Side-chain requirements for a nanobody against a bacterial four-helix bundle protein

A surface that mixes charged helices with a nonpolar loop asks two things of a binder. It must shield hydrocarbon from water, and it must give the nearby charges either a partner or room to stay solvated. The target here, a bacterial four-helix bundle protein, presents such a surface to a nanobody (VHH). All structures and binding effects below are computed by a predictive model, not measured.

Target sequence: MSRLSEELRQRCKAYASGTIRLYVSLPKEREEVHILGKQLLRAGTSVAAHSREASSARSDAEFVSKLEVLLQEADEAALWMELLREDCGILLPALPILLEETGALLGIFTTIVAKVKRSDRP

Starting nanobody: QLQLVESGGGLVQAGGSLRLSCTASGSVSAMGWFRQGPGKEREFVASINWSSGRTYYVDSVKGRFTISRDNAKNTLYLQMNSLKSEDTAVYYCAAESSSRGKYSFHWGKGTRVTVSS

Predicted complex (target, then binder):
């Protein structure tokens, strides 16, 4: 039984794919860009992985725990993208698009977590 | 909607120089140049962070090209020296704009640079 909609799981997968495509396009001959790019790749793909773990959660507590990790990874991905843009001068069309999607996912999953925590109260 | 107006392209002999300009119609956070050679994908050339003035270049143009900006005119420049036939391309101005806390990416129409031997 899945605790997340198929649509939302697919959206998280598309986000991870976007992270991979951005990583591929980075000028990795610059060591600082390569290092930050790898951090972004790990965080962005972890968002999708944790959406799948949350979907398979056996309890509300496990579900919330997995989503909180997802939120943490999305926030890290945003940080890495901000540093690539502001401190490495990366100018790519995918970057602002992916940053905006990161914010949208943060909002969606924050809301879901809050709803589950309210339902848990006596 | 942000508009980018490029100029300065043309035909030049190998070893020669050209200066490209691009004027933005509104606020930008970064601007840069890309180029697309015949049968090739569009590639990054150079960029500048608008507030800090930090510049970044692809390795193949370092030492030959200089990116700069004029904040008062909201204009980006690319000084291209020691031009080679491999620099032949359509050069595109690109900008990241920030408006009401939202970022967007914009392309110019492109200006053609042809380097003849």
């Amino acid at each position: 039984m899945s605790r997340l909609s198929e649509e939302l799981r697919q959206r998280c997968k598309a986000y991870a794919s976007g992270t991979i495509r951005l990583y591929v396009s980075l000028p990795k001959e610059r060591e600082e860009v390569h290092i930050l790019g790898k951090q972004l790749l790990r965080a962005g793909t972890s968002v999708a992985a944790h959406s799948r773990e949350a979907s398979s959660a056996r309890s509300d507590a496990e579900f919330v725990s997995k989503l909180e990790v997802l939120l943490q990874e999305a926030d890290e991905a945003a940080l890495w993208m901000e540093l690539l843009r502001e401190d490495c001068g990366i100018l790519l069309p995918a970057l602002p698009i992916l940053l905006e999607e990161t914010g949208a996912l943060l909002g969606i999953f924050t809301t879901i977590v809050a709803k589950v925590k309210r339902s848990d109260r006596p | 909607q942000l508009q980018l107006v490029e100029s300065g392209g043309g035909l030049v002999q190998a070893g020669g120089s050209l200066r490209l300009s691009c004027t933005a119609s509104g606020s930008v956070s970064a601007m840069g140049w890309f180029r697309q050679g015949p049968g090739k994908e569009r590639e990054f050339v150079a960029s500048i962070n608008w507030s800090s003035g930090r510049t970044y270049y692809v390795d193949s143009v370092k030492g030959r090209f200089t990116i700069s900006r004029d904040n008062a005119k909201n204009t980006l420049y690319l000084q291209m020296n020691s031009l080679k036939s491999e620099d032949t391309a359509v050069y595109y101005c690109a900008a990241e704009s920030s408006s009401r806390g939202k970022y967007s990416f914009h392309w110019g129409k492109g200006t053609r640079v042809t380097v003849s031997s």

Residues are numbered sequentially along each chain, not by an antibody scheme. Every mutation is in the binder, and each mutant is compared with the parent, the best design up to that point. In the starting complex, the nanobody sits against the target's loop from G89 to L92 and the flanking helices, which carry R85, E86 and D87 on one side and P93 and P96 on the other.

The S47->Y/E96->Q mutant is predicted to bind far more weakly than the parent. Binder S47, at the edge of CDR2, hydrogen-bonds to the backbone of target G89, while E96 in CDR3 forms a salt bridge with target R85. The mutant has no reliable placement, so the cause can only be inferred: glutamine gives up the charge, and tyrosine may be too large for the space beside the loop.

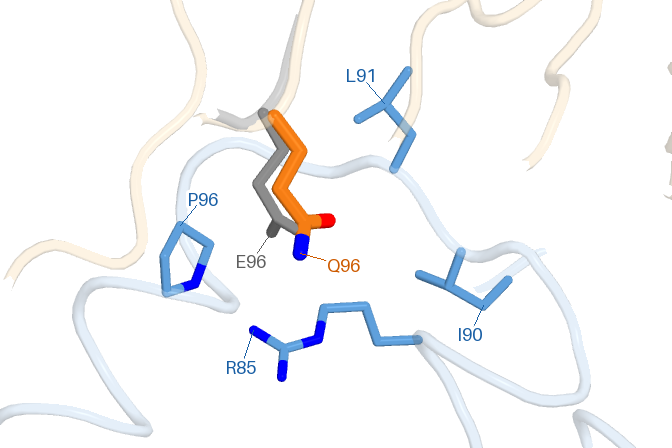
E96->Q is overlaid on the parent's pose near target R85, I90, L91 and P96, with the old side chain gray, the new one orange and target residues blue. These views use one predicted model apiece and draw its polar contacts as dashes; only those that persist from model to model count as bonds in the text.

N49->E/F105->Q is expected to be a weaker binder. In the parent, F105 of CDR3 lies against target L91, L92 and P93, and N49 of CDR2 only grazes target E86. The new contacts are uncertain, but polar glutamine is a poor substitute for a ring on a hydrophobic patch, and glutamate could be repelled by E86.

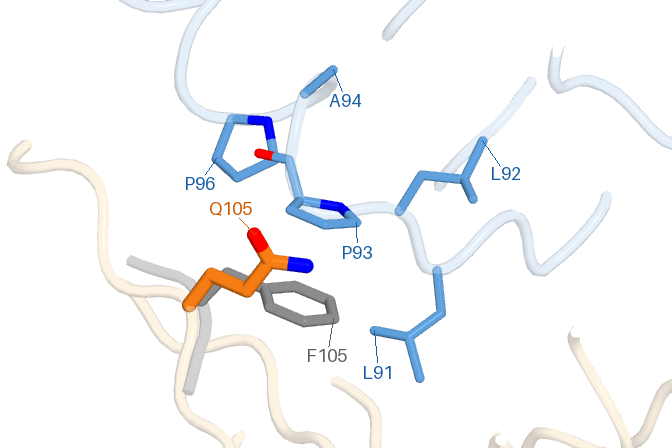
F105->Q is superimposed on the parent complex beside target L91, L92, P93 and P96.

With A94->L/E96->Y, the nanobody is much less likely to bind, by the model. Binder A94, at the base of CDR3, makes only marginal contact with target L91, and no dependable pose shows whether leucine reaches further. Tyrosine cannot preserve the salt bridge to target R85, and the two larger side chains may also crowd the interface.

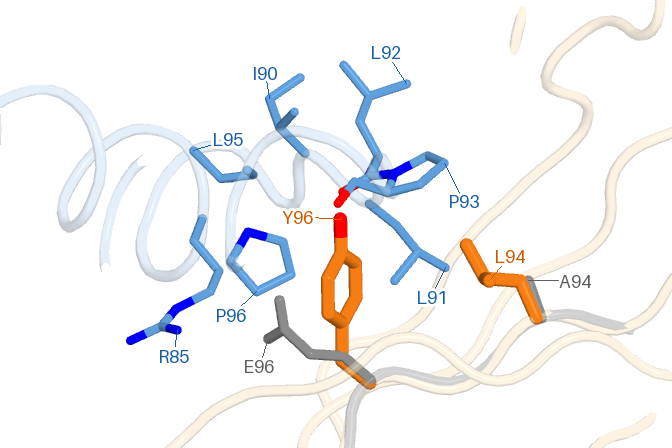
A94->L and E96->Y are laid onto the parent's pose, facing target R85, L91, P93 and P96.

Combining S99->Y with F105->Q gives a large drop in predicted binding. Binder S99, in CDR3, has no persistent partner on the target, and the mutant cannot be placed with confidence. Removing the phenyl ring from target L91, L92 and P93 is the more obvious liability, although the tyrosine may contribute.

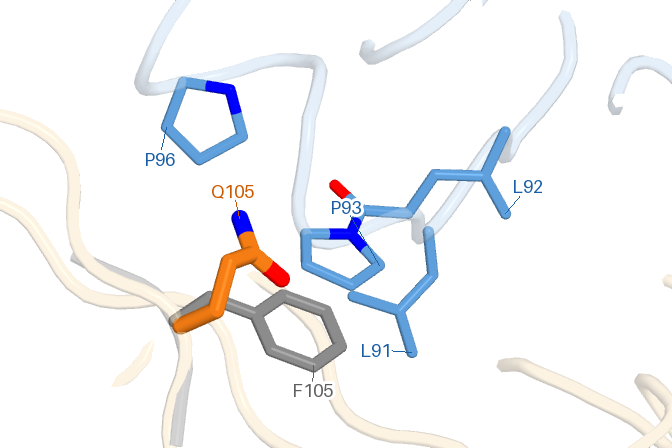
F105->Q appears in an overlay on the parent complex with target L91, L92, P93 and P96.

The model expects E96->D/F105->H to be a much weaker binder. Aspartate retains the charge that pairs with target R85 on a shorter side chain, and histidine offers the target's L91, L92 and P93 a smaller, more polar ring. The resulting geometry is unreliable, and this pair alone cannot show which mutation is responsible.

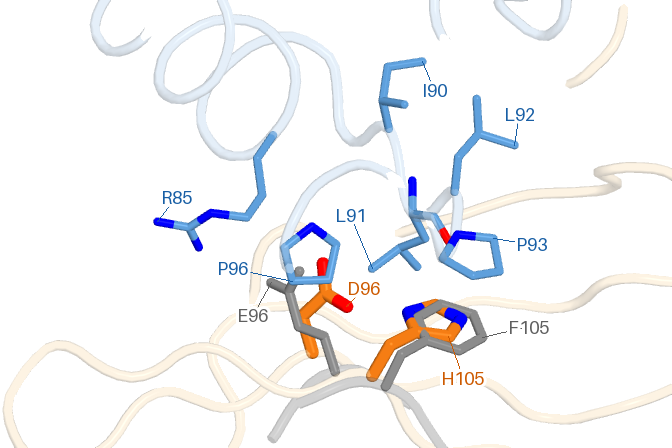
E96->D and F105->H are shown with target R85, L91, L92 and P93.

For S47->Y/R54->Y, predicted binding is far weaker. Binder R54, in CDR2, forms a salt bridge with target D87 that neutral tyrosine cannot replace. The other tyrosine puts a bulky ring where a small serine meets the backbone of target G89. Either could explain the result, and the model finds no convincing arrangement for the mutant.

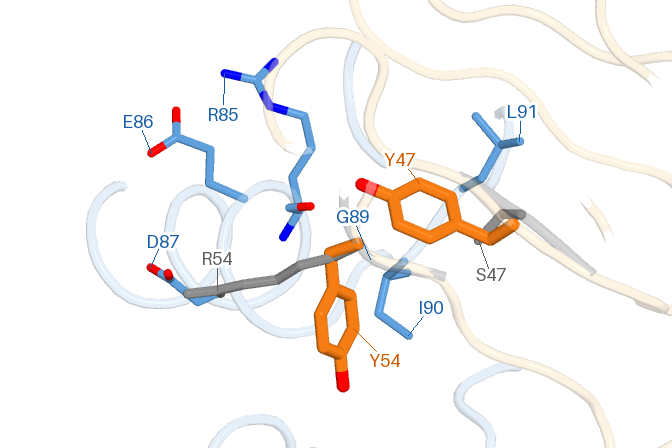
S47->Y and R54->Y are overlaid on the parent's pose near target E86, D87, G89 and L91.

The single mutation Y103->D makes binding much less likely, by the model. The parent's tyrosine, in CDR3, rests against target R85 and P96, both of which can pack well with an aromatic face. Aspartate might seem a suitable partner for arginine, yet no well-defined complex emerges. The ring's broad surface probably matters more here than a complementary charge.

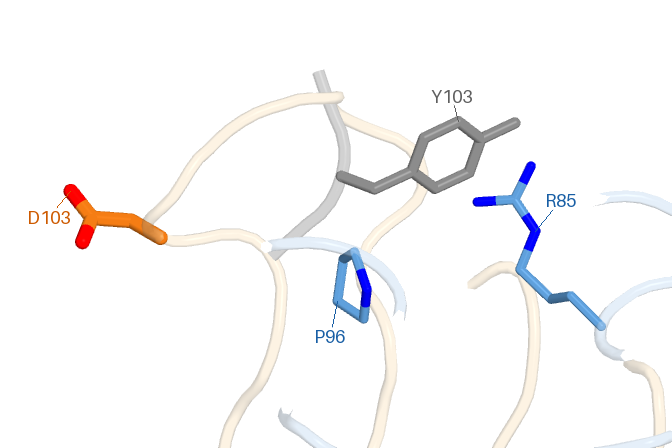
Y103->D is superimposed on the parent complex beside target R85 and P96.

E96->F/F105->Q is predicted to bind far more weakly, so the starting design remains the parent. The pair removes both the acid facing target R85 and the ring covering target L91, L92 and P93. The mutant's contacts are unresolved, but a phenylalanine at the charged position does not appear to make up for the one lost from the nonpolar patch.

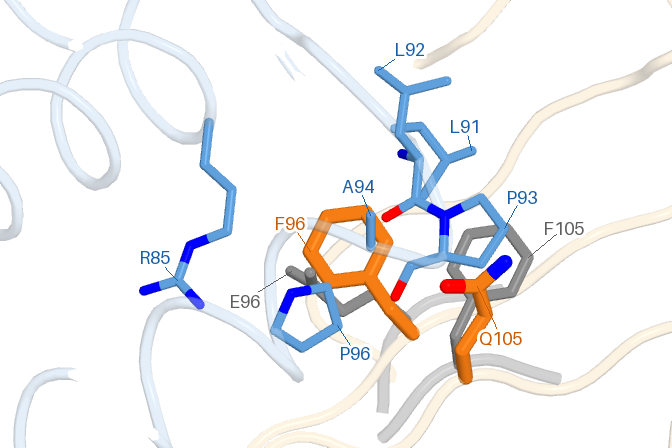
E96->F and F105->Q are laid onto the parent's pose with target R85, L91, L92, P93 and P96.

E96->D/S98->K is predicted to bind more tightly and becomes the parent. Binder D96 keeps the salt bridge with target R85 and now touches L91. Also in CDR3, K98 brushes target R85, whereas serine had no lasting contact. Elsewhere, binder S29 gains a hydrogen bond to target R85, and binder Y103 reaches target L99. The shorter acid may let the surfaces settle closer, although the two mutations are not separated here. The result also casts suspicion on histidine in the earlier E96->D/F105->H mutant.

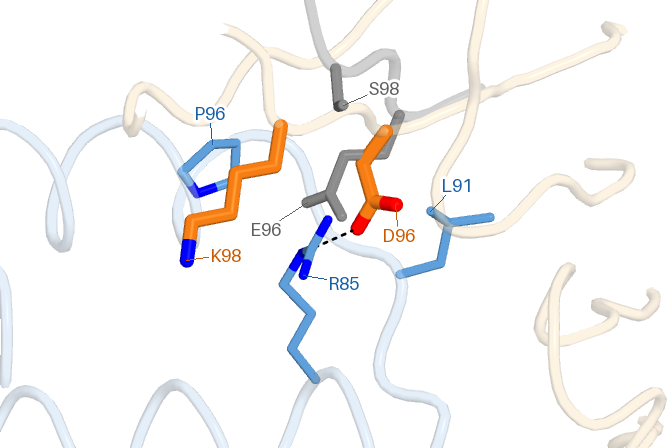
E96->D and S98->K are shown with target R85, L91 and P96.

Against this new parent, Y56->H/K102->R is expected to be a weaker binder. Binder Y56, flanking CDR2, lies against target R30, C88 and G89 and hydrogen-bonds to the D87 backbone. Histidine stays against R30 and C88 and hydrogen-bonds to R30 and the C88 backbone, but loses G89 and D87. In CDR3, R102 forms a salt bridge with target E100, which lysine scarcely reached. These mixed changes do not clearly explain the decline, though the smaller ring may cover the site less well.

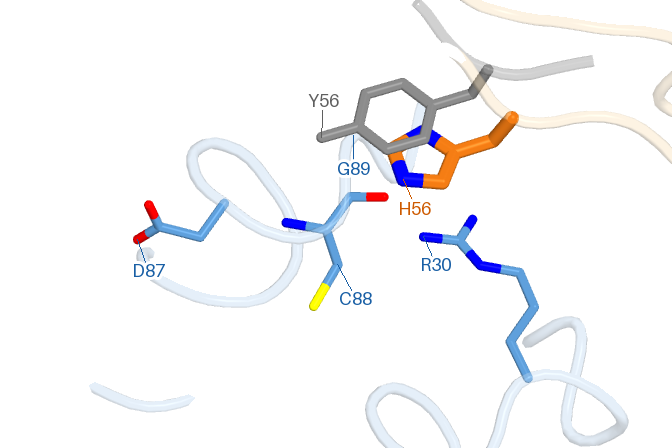
Y56->H is shown among target R30, D87, C88 and G89.

F105->I alone is predicted to weaken binding greatly. The parent's phenylalanine spans target L91, L92, P93 and P96, whereas the isoleucine mutant has no trustworthy pose. Because isoleucine is also nonpolar, hydrophobicity seems insufficient. A flat ring probably fits across the leucines and prolines in a way that a shorter, branched chain cannot.

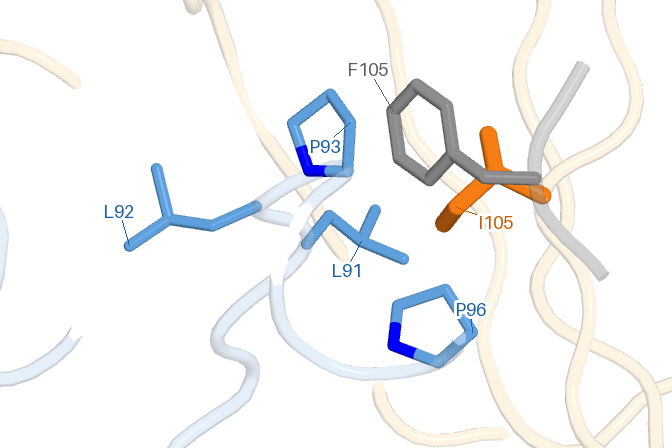
F105->I is shown against target L91, L92, P93 and P96.

By the model, D96->E/F105->Q is far less likely to bind. It lengthens the acid that contacts target R85 and L91 and puts an amide on the target's leucine and proline patch. Its contacts cannot be assigned, but the outcome agrees with every other replacement of binder F105.

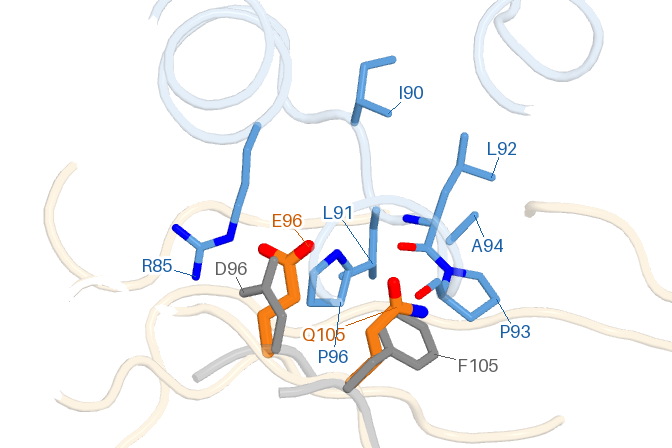
D96->E and F105->Q are overlaid on the parent's pose near target R85, L91, L92, P93 and P96.

K102->R/S104->T is expected to be a stronger binder, and both CDR3 mutations are carried forward. Binder R102 lies along target E100 and forms a salt bridge with it, replacing the glancing contact of lysine. T104, like serine, only skims target P96. Binder N49 gains hydrogen bonds to target R85 and the E86 backbone, while binder F34 and Y103 lose contact with target L91 and L99, respectively. Arginine's broad guanidinium group suits a carboxylate, but it was also present in the unfavorable Y56->H pair, and a contribution from threonine cannot be excluded.

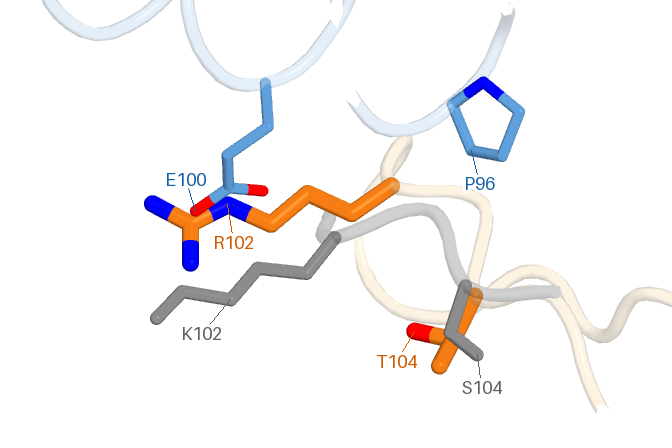
K102->R and S104->T are shown with target P96 and E100.

The reversion D96->E is predicted to bind more weakly than this parent. Glutamate still pairs with target R85 but no longer touches L91, and binder S29 and N49 lose their hydrogen bonds to the target. Binder F34 regains target L91 and binder Y103 gains a hydrogen bond to target R85, apparently without compensating. Since the charge is unchanged, this mutant isolates side-chain length and suggests that aspartate better accommodates the surrounding polar contacts.

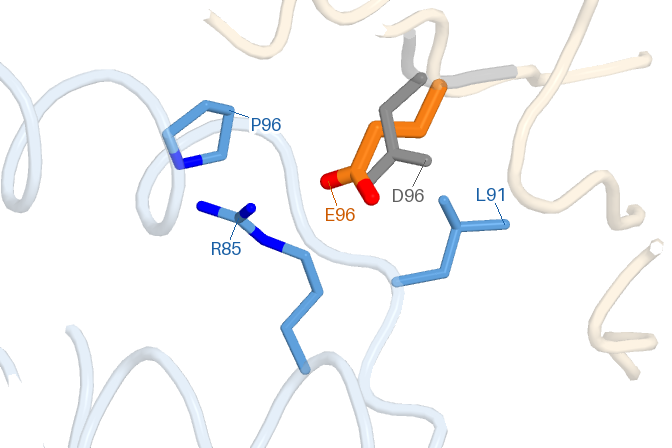
D96->E is shown beside target R85, L91 and P96.

Reverting two positions, D96->E/K98->S, yields what is expected to be a much weaker binder. In the current parent, K98 forms a salt bridge with target E86, which serine cannot sustain. E96 keeps its bridge to target R85 but leaves L91, and the hydrogen bonds from binder S29 and N49 to R85 disappear. The penalty exceeds that of D96->E alone, implying that the lysine makes its own contribution.

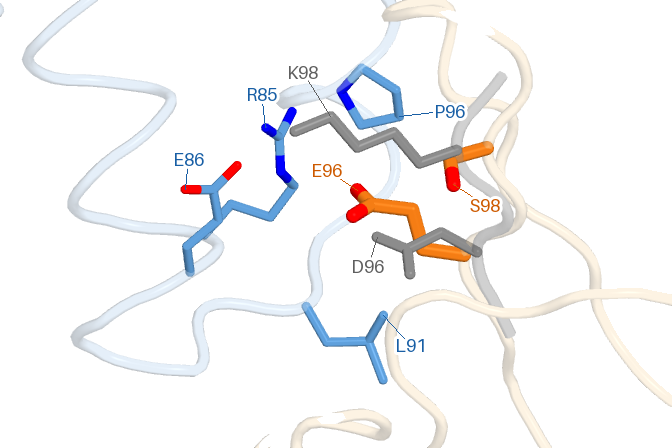
D96->E and K98->S are shown with target R85, E86, L91 and P96.

A30->L is predicted to bind more tightly and is retained. The parent's alanine, in CDR1, hardly reaches target R85 and L91, whereas leucine settles against G89 and L91, probably filling spare room beside the loop. Binder F34 recovers its contact with target L91, and binder Y103 touches target L99 and hydrogen-bonds to E82. The hydrogen bond from binder N49 to target R85 is lost.

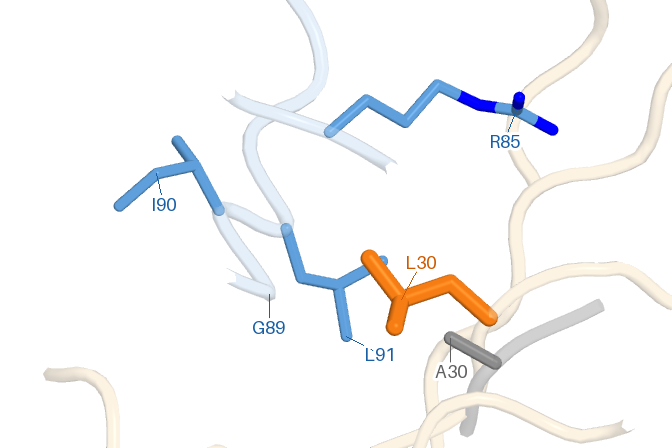
A30->L is shown next to target R85, G89, I90 and L91.

The best design overall is therefore A30->L/E96->D/S98->K/K102->R/S104->T. It is predicted to bind far more tightly than the starting nanobody, and its interface is modelled with confidence.

Final nanobody: QLQLVESGGGLVQAGGSLRLSCTASGSVSLMGWFRQGPGKEREFVASINWSSGRTYYVDSVKGRFTISRDNAKNTLYLQMNSLKSEDTAVYYCAADSKSRGRYTFHWGKGTRVTVSS

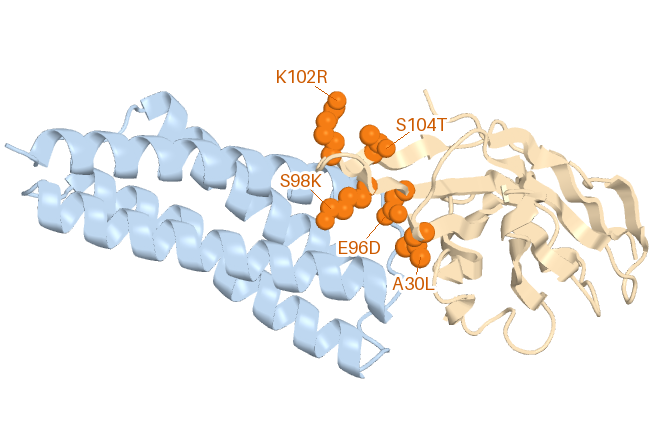
The whole final complex is shown with the target pale blue, the binder pale orange and the side chains that differ from the start as orange spheres.

The predictions favor a binder that surrounds target L91 and the neighboring prolines with well-fitted nonpolar groups. On the binder, this means phenylalanine at 105, tyrosine at 103 and leucine at 30, supported by F34 and W107. A small serine at binder position 47 and a tyrosine at 56 supply hydrogen bonds to the target backbone, although both were varied only in paired mutants.

Around that patch, the model favors complementary charges of suitable length. The clearest case is binder D96, which pairs with target R85 alongside a hydrogen bond from binder S29. Basic side chains at binder positions 98 and 102 appear to suit target E86 and E100, though neither salt bridge is evident in the final complex and the arginine was never tested alone. The predictions argue against replacing F105 with a polar or branched side chain, trading the Y103 ring for an acid, lengthening the acid at 96 and, less certainly, removing its charge or adding bulk at 47.